# Designing a minibinder against a Marasmiaceae ABM domain protein

The binder covers a mostly helical surface in the C-terminal half of the target, along with neighboring loops and part of its N-terminal segment. The target is an ABM domain-containing protein from Marasmiaceae, and the binder is a helical minibinder of 70 residues. All structures and binding outcomes here come from computation, and none has been measured.

Target sequence: MATLPETIKYVKGKFILIATVTAKEGKADELQKHLAAVREVANSSQEPGTLTYRTARGFGEESNKFVVVEEYENPAVLAHHASSAQYLALKESGVAAEISIALFDEFQ

Starting binder sequence: QVSPREEDFEEILELLAAAPDDDPLFERVIEAVHERYPDYDDELEEFLERNGMPSLLRAFRRLRRRRRRR

The two are predicted to dock like this:
């Protein structure tokens, strides 16, 4: 699985996380199903500190690629999100070939 | 060398350093981490002590005592 960037140590409050996920060959539809399940719990009252969780899939020859746009109140909320049954099921499924994570401080 | 589960556990602890004490959301997180990583109770307890989280620590100690009696 992808490793959080070392820059997580600078995060004190709210932050944006951009995940890019590439499915293993033949697994894109299954990956989409898992991401939808994670999105559902992320946007539920179970995760009140998850402020944004949106999923998108690439077009055409990029249909094996996905982007997840996330925002959390603080790093501990990310830990809560990562402990959900739906997230663990995605991780255990092994359908992702590559995952990258980048963190951003939203500016005004 | 750390196993994959140990690496995940330690990463979760680093993220939990920002958790507010005495928060029902984070009590649920502590329970979930205990359930996911049942072999790391001593490490989780020590973490809660080090990070000044007495309410979460008391809740976790109650959880540990209940599970030992099953």
């Amino acid at each position: 699985m992808a490793t959080l960037p070392e820059t997580i140590k600078y995060v004190k409050g709210k932050f944006i996380l951009i995940a890019t996920v590439t499915a293993k060959e033949g697994k894109a539809d299954e990956l989409q199903k898992h991401l939808a399940a994670v999105r559902e719990v992320a946007n539920s009252s179970q995760e009140p500190g998850t402020l944004t969780y949106r999923t998108a899939r690439g077009f055409g020859e990029e249909s094996n690629k996905f982007v997840v746009v996330e925002e959390y109140e603080n790093p501990a909320v990310l830990a809560h999100h990562a402990s959900s049954a739906q997230y663990l099921a995605l991780k255990e499924s092994g359908v992702a070939a590559e995952i990258s994570i980048a963190l951003f401080d939203e500016f005004q | 060398q750390v196993s994959p589960r140990e690496e995940d556990f330690e990463e979760i602890l680093e993220l939990l350093a920002a958790a507010p004490d005495d928060d029902p959301l984070f009590e649920r997180v502590i329970e979930a981490v205990h359930e996911r990583y049942p072999d790391y109770d001593d490490e989780l307890e020590e973490f809660l002590e080090r990070n000044g989280m007495p309410s979460l620590l008391r809740a976790f100690r109650r959880l540990r005592r209940r599970r030992r009696r099953r």

At the start, the binder's Leu15, in helix 1, lies against the target's Leu4, Ile8, Pro75, Leu78 and Ala79, while helix 2 runs past target Pro48, Ala76 and His80. Every substitution is made in the binder. Each variant is built on and compared with the incumbent, the best design so far.

## 1. Leu25 to Val

Changing Leu25 to Val in helix 2 is predicted to diminish binding. Leucine rests on the target's Pro48, whereas the variant has no reliable docking arrangement. Valine may be too short to reach that loop, and it is less suited to a helix. The starting design stays.

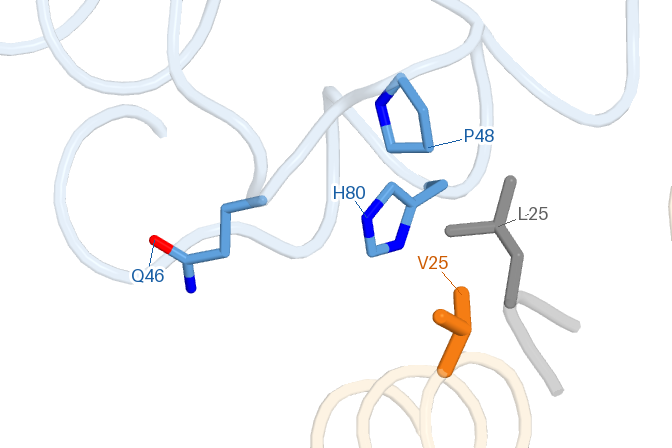
Leu25 to Val, laid onto the earlier pose near target Gln46, Pro48 and His80, with the old side chain gray, the new one orange and target residues blue. Only one of the repeated predictions is pictured each time, with dashes for its possible hydrogen bonds; some don't hold up in repeat predictions, and the text doesn't count them.

## 2. Asp8 to Asn

Asp8 to Asn, in helix 1, is predicted to stabilize the complex greatly. Aspartate forms a salt bridge with target Lys91. Asparagine instead hydrogen-bonds to the backbone of target Ala82 and lies against Leu88 and Lys91. The binder shifts, bringing its Pro4 onto target Lys91 and Glu92 and letting its Glu11 hydrogen-bond to Tyr87. The likely advantage is that an amide can donate a hydrogen bond, which a carboxylate cannot. This variant becomes the incumbent.

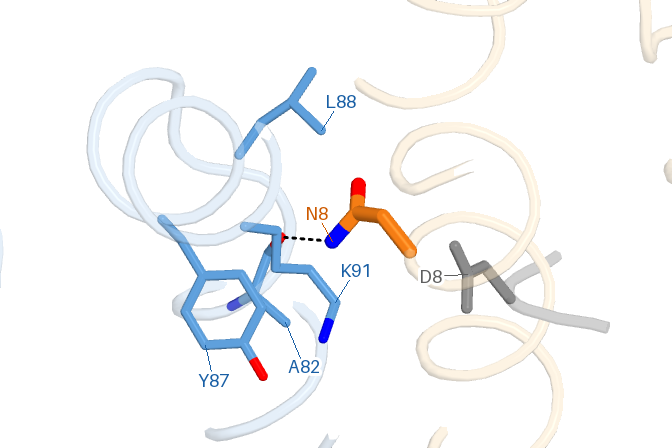
Asp8 to Asn beside target Ala82, Tyr87, Leu88 and Lys91.

## 3. Val29 to Met

With Val29 to Met in helix 2, the complex is predicted to be strongly destabilized. Both side chains touch target Ala79 and His80, but binder Glu11 loses Tyr87 and binder Leu25 loses His80. The longer methionine may wedge the helices apart. Valine stays.

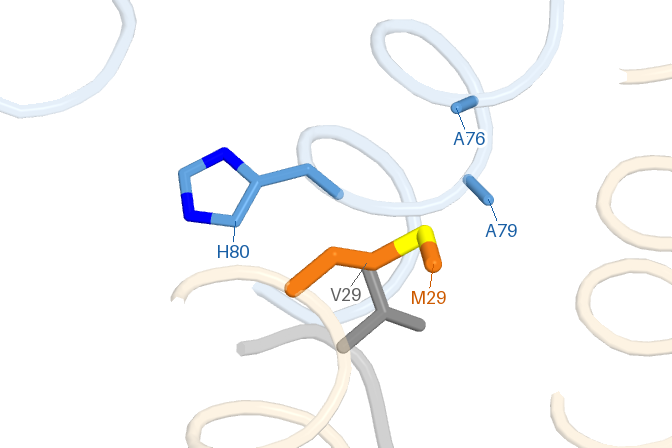
Val29 to Met facing target Ala76, Ala79 and His80.

## 4. Leu16 to Arg, Ala18 to Leu and Arg28 to Trp

Together, Leu16 to Arg, Ala18 to Leu and Arg28 to Trp are predicted to diminish binding sharply. In the incumbent's helix 1, Leu16 covers target Ala79 and Ala18 meets Ile8 and Pro75, while Arg28 in helix 2 grazes Gln46 and His80. The variant cannot be placed with confidence and is dropped. Charge or bulk on a nonpolar patch could be responsible, but no substitution is isolated.

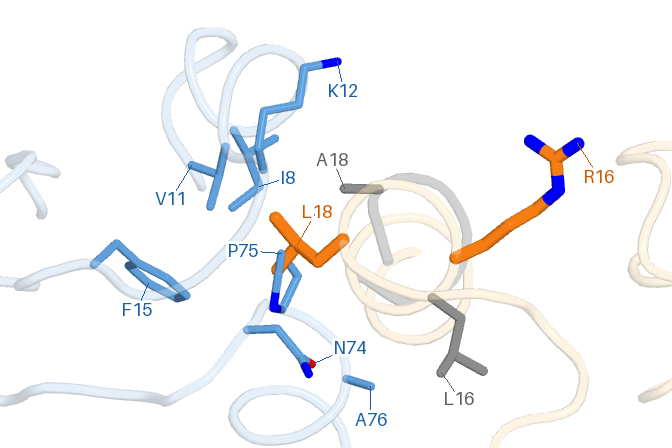
Ala18 to Leu and Leu16 to Arg, laid onto the earlier pose near target Ile8, Pro75 and Ala76.

## 5. Val29 to Ala

Val29 to Ala is predicted to boost binding. The residue keeps target His80 and trades Ala79 for Ala76. Binder Asn8 gains a hydrogen bond to Lys91, although binder Glu11 leaves Tyr87. Given the methionine result, a small side chain probably lets helix 2 settle more comfortably on the target. Ala29 is carried forward.

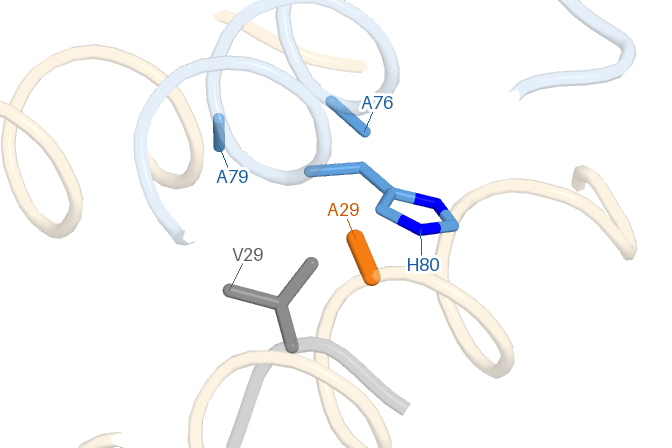
Val29 to Ala facing target Ala76, Ala79 and His80.

## 6. Leu15 to Ile, Leu25 to Tyr and Phe60 to Leu

Combining Leu15 to Ile, Leu25 to Tyr and Phe60 to Leu leaves predicted binding about the same. Ile15 keeps leucine's partners except target Ile8. Leu25, by now against target Glu73 and Val77, gives way to a tyrosine that touches Pro48, Gly49, Ala76, Val77 and His80 and hydrogen-bonds to the Gly49 backbone. Position 60, in helix 4, has no lasting target contact either way. Gains and losses may cancel, and the incumbent stands.

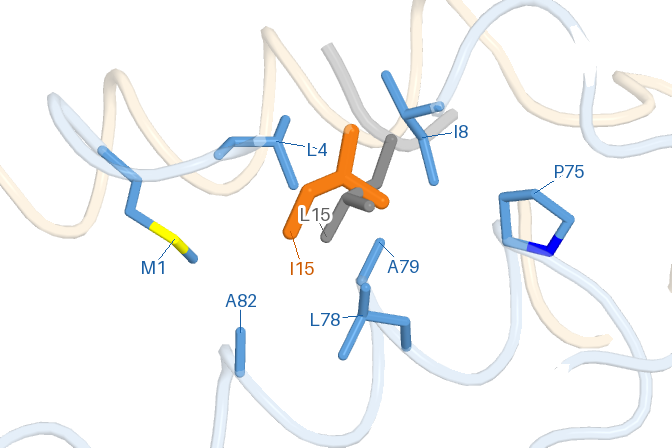
Leu15 to Ile among target Leu4, Ile8, Pro75, Leu78 and Ala79.

## 7. Ala19 to Pro, Phe26 to Leu and Tyr37 to Arg

A large destabilization of the complex is predicted for Ala19 to Pro, Phe26 to Leu and Tyr37 to Arg together. Ala19, in the loop after helix 1, normally sits on target Pro75 and Ala76. Phe26 in helix 2 also meets Ala76, and the loop residue Tyr37 brushes Ser83 and Leu88. No dependable binding geometry emerges. Proline could distort its loop, but the causes cannot be separated, and none of these substitutions is kept.

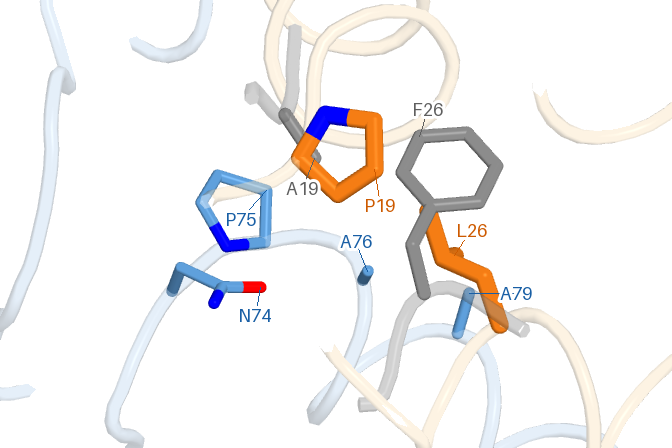
Ala19 to Pro and Phe26 to Leu, laid onto the earlier pose near target Pro75, Ala76 and Ala79.

## 8. Leu25 to Tyr

On its own, Leu25 to Tyr is predicted to destabilize the complex. The ring again reaches target Pro48, Gly49 and His80 and bonds to the Gly49 backbone, giving up Glu73. Meanwhile, binder Leu15 loses Pro75 and binder Pro20 loses Asn74. Accommodating the ring may disturb those contacts, and its companions in variant 6 perhaps offset the cost. Leucine stays.

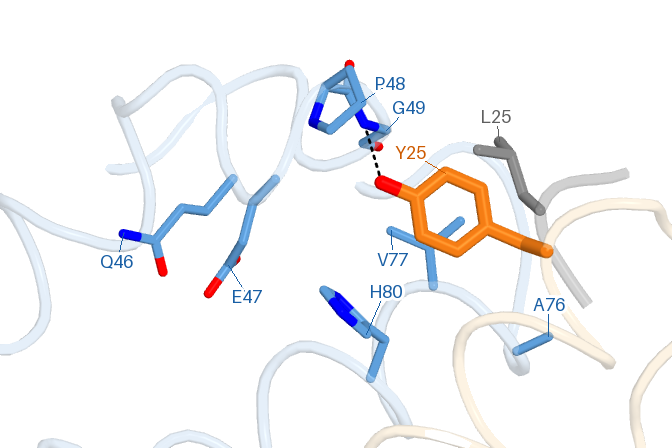
Leu25 to Tyr near target Pro48, Gly49, Val77 and His80.

## 9. Asn8 to His, Leu15 to Arg and Arg36 to Lys

Asn8 to His, Leu15 to Arg and Arg36 to Lys are jointly predicted to diminish binding severely. The variant lacks a credible pose and is discarded. It replaces the amide bonded to target Ala82 and Lys91, puts a charge into Leu15's nonpolar pocket, and alters a helix 2 residue touching target Ala85. Burying arginine is a plausible cause, though it is not tested alone.

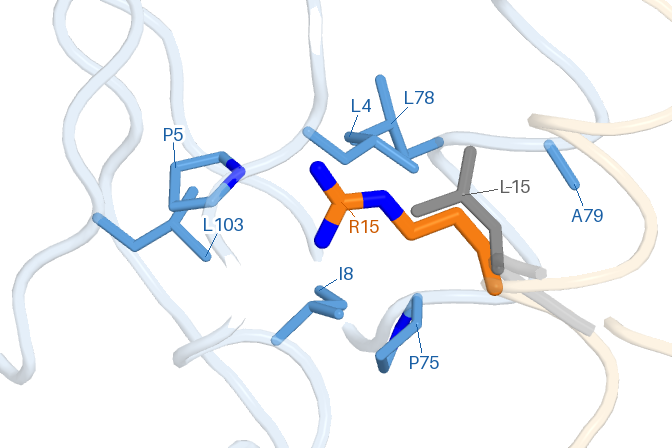
Leu15 to Arg, laid onto the earlier pose among target Leu4, Ile8, Pro75, Leu78 and Ala79.

## 10. Ala19 to Arg

Ala19 to Arg is predicted to diminish binding. Alanine fits against target Pro75 and Ala76, while arginine finds no stable partner. New contacts from binder Arg36 to target Ser83 and Leu88 apparently do not compensate. The spot seems to suit a compact side chain, and alanine remains.

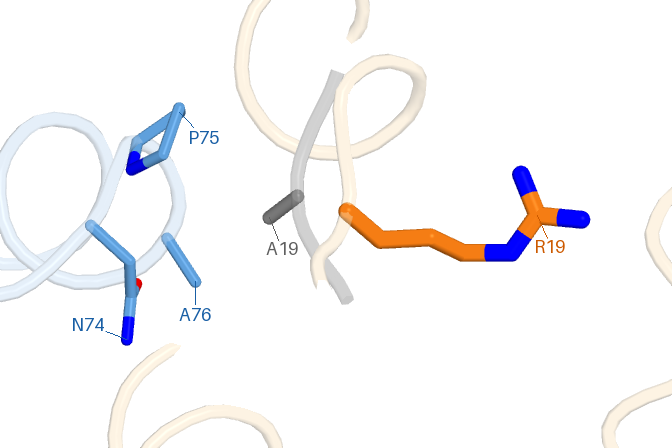
Ala19 to Arg beside target Asn74, Pro75 and Ala76.

## 11. Leu15 to Tyr, Leu25 to Phe and Ala32 to Ile

The combination of Leu15 to Tyr, Leu25 to Phe and Ala32 to Ile is predicted to destabilize the complex substantially. Tyr15 gains target Ala82 but loses Ile8 and Pro75. Phe25 adds Pro48 and Gly49, and Ile32 in helix 2 adds Ser83 to its His80 contact. Binder Leu16 and Ala29 both leave target Ala76, suggesting that the combined bulk lifts the binder there. The incumbent is retained.

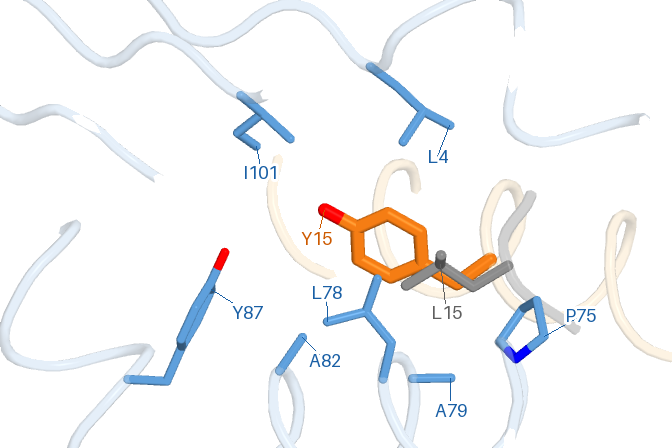
Leu15 to Tyr near target Leu4, Pro75, Leu78, Ala79 and Ala82.

## 12. Glu11 to Phe

Predicted binding is essentially unchanged by Glu11 to Phe in helix 1. A salt bridge with target Lys91 is exchanged for nonpolar contact with Leu4, Ala82 and Ile101. The two interactions may be of similar value. Glutamate stays.

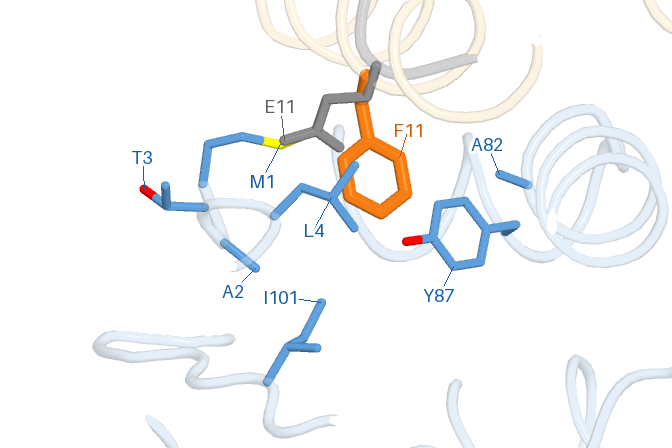
Glu11 to Phe near target Leu4, Ala82, Tyr87 and Ile101.

## 13. Val33 to Gln

Val33 to Gln, in helix 2, is predicted to diminish binding markedly. Either residue only skims target Ser83, so direct contacts do not explain the loss. Binder Asn8 loses Tyr87 and its bond to Lys91, and binder Ala29 leaves Ala76. Valine, which is kept, may support the packing between the binder's own helices.

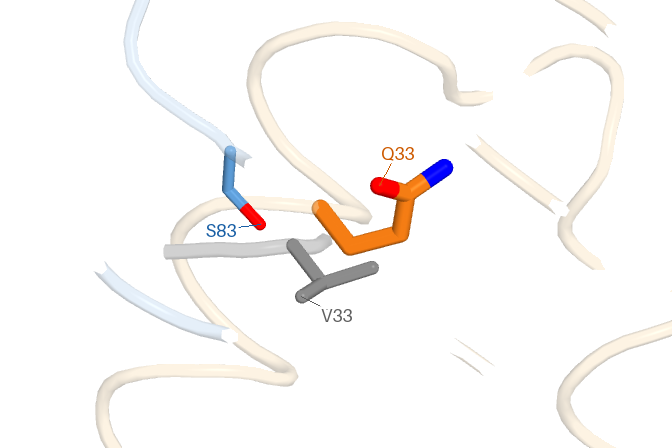
Val33 to Gln beside target Ser83.

## 14. Ala18 to Asn

Ala18 to Asn has little effect on the predicted stability of the complex. Contact moves from target Pro75 to Ile8, and binder Asn8 loses its hydrogen bond to Lys91. The end of helix 1 appears to tolerate a small polar residue, but the incumbent is unchanged.

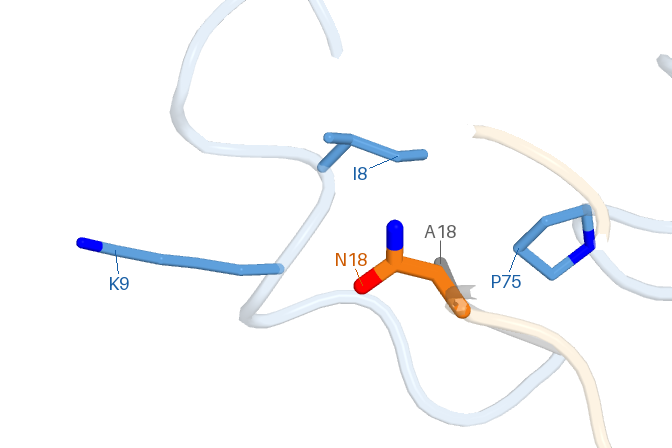
Ala18 to Asn near target Ile8, Lys9 and Pro75.

## 15. Phe26 to Tyr, Arg28 to Thr and Arg66 to Glu

Made together, Phe26 to Tyr, Arg28 to Thr and Arg66 to Glu are predicted to stabilize the complex. Tyr26 keeps phenylalanine's contact with target Ala76. Thr28 gives up arginine's contact with Pro48 and just grazes His80, while position 66 in helix 4 has no steady partner on the target. Binder Tyr37 now rests on Ser83. The contacts do not clearly account for the gain or single out a substitution. All three enter the incumbent.

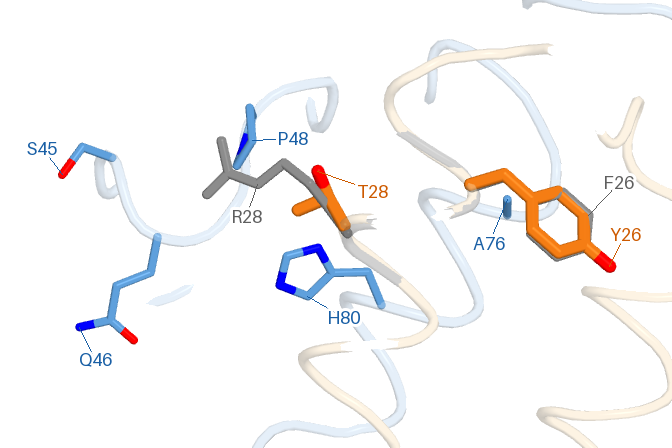
Arg28 to Thr and Phe26 to Tyr near target Pro48, Ala76 and His80.

## 16. Arg36 to Met

The complex is predicted to be destabilized by Arg36 to Met. Arginine only lightly touches target Ser83 and Ala85, whereas methionine lies against both and Leu88. The added contact does not explain the result, though a charged residue may better suit this edge of the interface. Arginine stays.

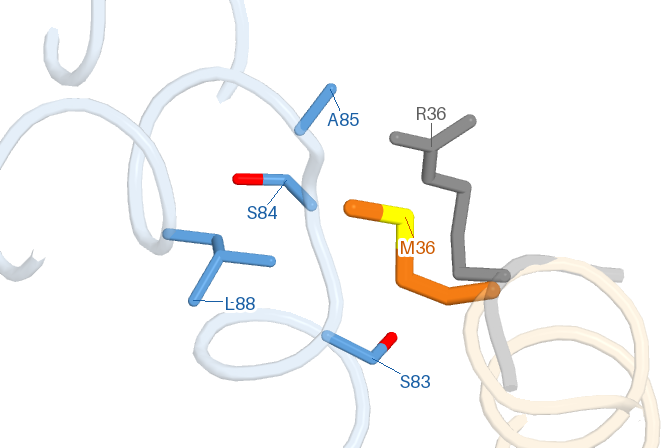
Arg36 to Met beside target Ser83, Ala85 and Leu88.

## 17. Ala29 to Asp

Ala29 to Asp is predicted to diminish binding heavily. Alanine nestles against target Ala76 and His80, but with aspartate no trustworthy pose is found. A carboxylate is probably costly to bury in a space that already disfavors larger residues. Alanine is retained.

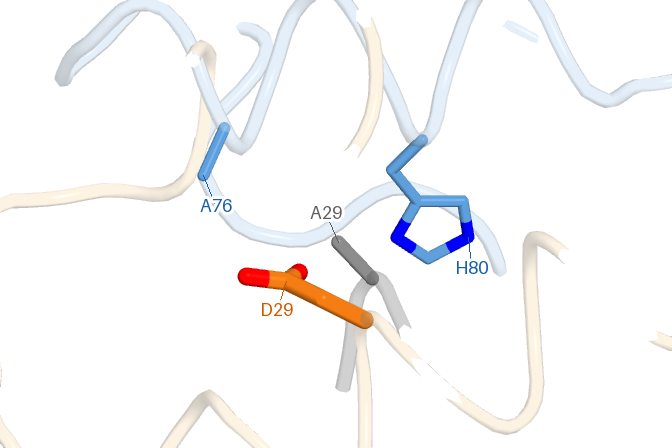
Ala29 to Asp, laid onto the earlier pose against target Ala76 and His80.

## 18. Ala19 to Thr

Ala19 to Thr is predicted to destabilize the complex considerably. Threonine touches target Asn74 and Ala76 and hydrogen-bonds to the Ala76 backbone, but loses Pro75. As with arginine, a larger side chain seems to spoil the close fit on that proline. The substitution is not kept.

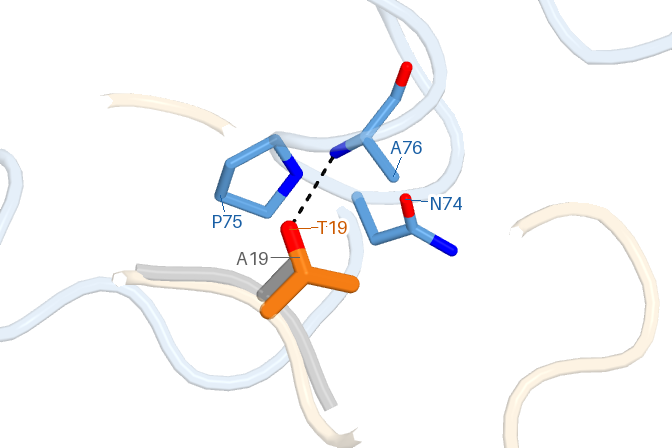
Ala19 to Thr beside target Asn74, Pro75 and Ala76.

## The final design

The best design overall is variant 15, which carries Asp8 to Asn, Phe26 to Tyr, Arg28 to Thr, Val29 to Ala and Arg66 to Glu. Its interface is modelled with confidence, and it is predicted to bind far better than the starting design.

Final binder sequence: QVSPREENFEEILELLAAAPDDDPLYETAIEAVHERYPDYDDELEEFLERNGMPSLLRAFRRLRRERRRR

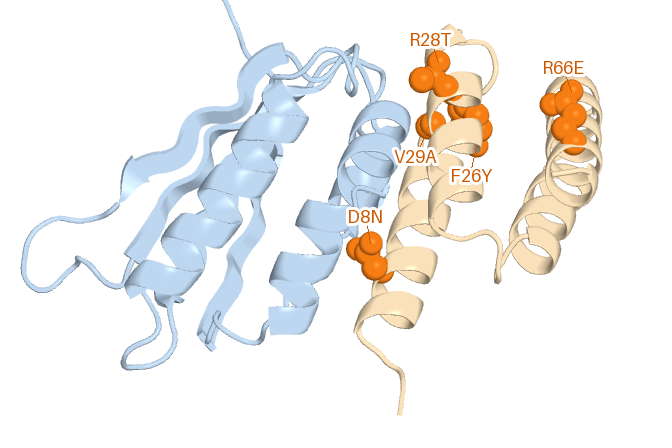
The whole final complex, with the target pale blue, the binder pale orange and side chains that differ from the start as orange spheres.

## What this target wants from a binder

The predictions favor a close, largely nonpolar fit along the target helix from Pro75 to Ser83. Binder Leu15 fills the pocket formed by target Leu4, Ile8, Pro75, Leu78 and Ala79, with Leu16 alongside. Isoleucine at 15 appears tolerable, while arginine and tyrosine fare badly, although each is seen only in combination.

Alanine is favored at binder position 19, against target Pro75 and Ala76, and at 29, against Ala76 and His80. Position 25 prefers leucine to valine or tyrosine. At position 8, a neutral amide bonded to the target's Ala82 backbone gives the largest predicted gain. Val33 and Arg36 are worth keeping despite their light contacts, and Tyr26, Thr28 and Glu66 are supported only as a set. Positions 11 and 18 allow some variation.

The predictions argue against bulk or charge at positions 19 and 29, and against judging a substitution by added contacts alone: Tyr25, Met36 and Thr19 each make new ones, yet each is predicted to diminish binding.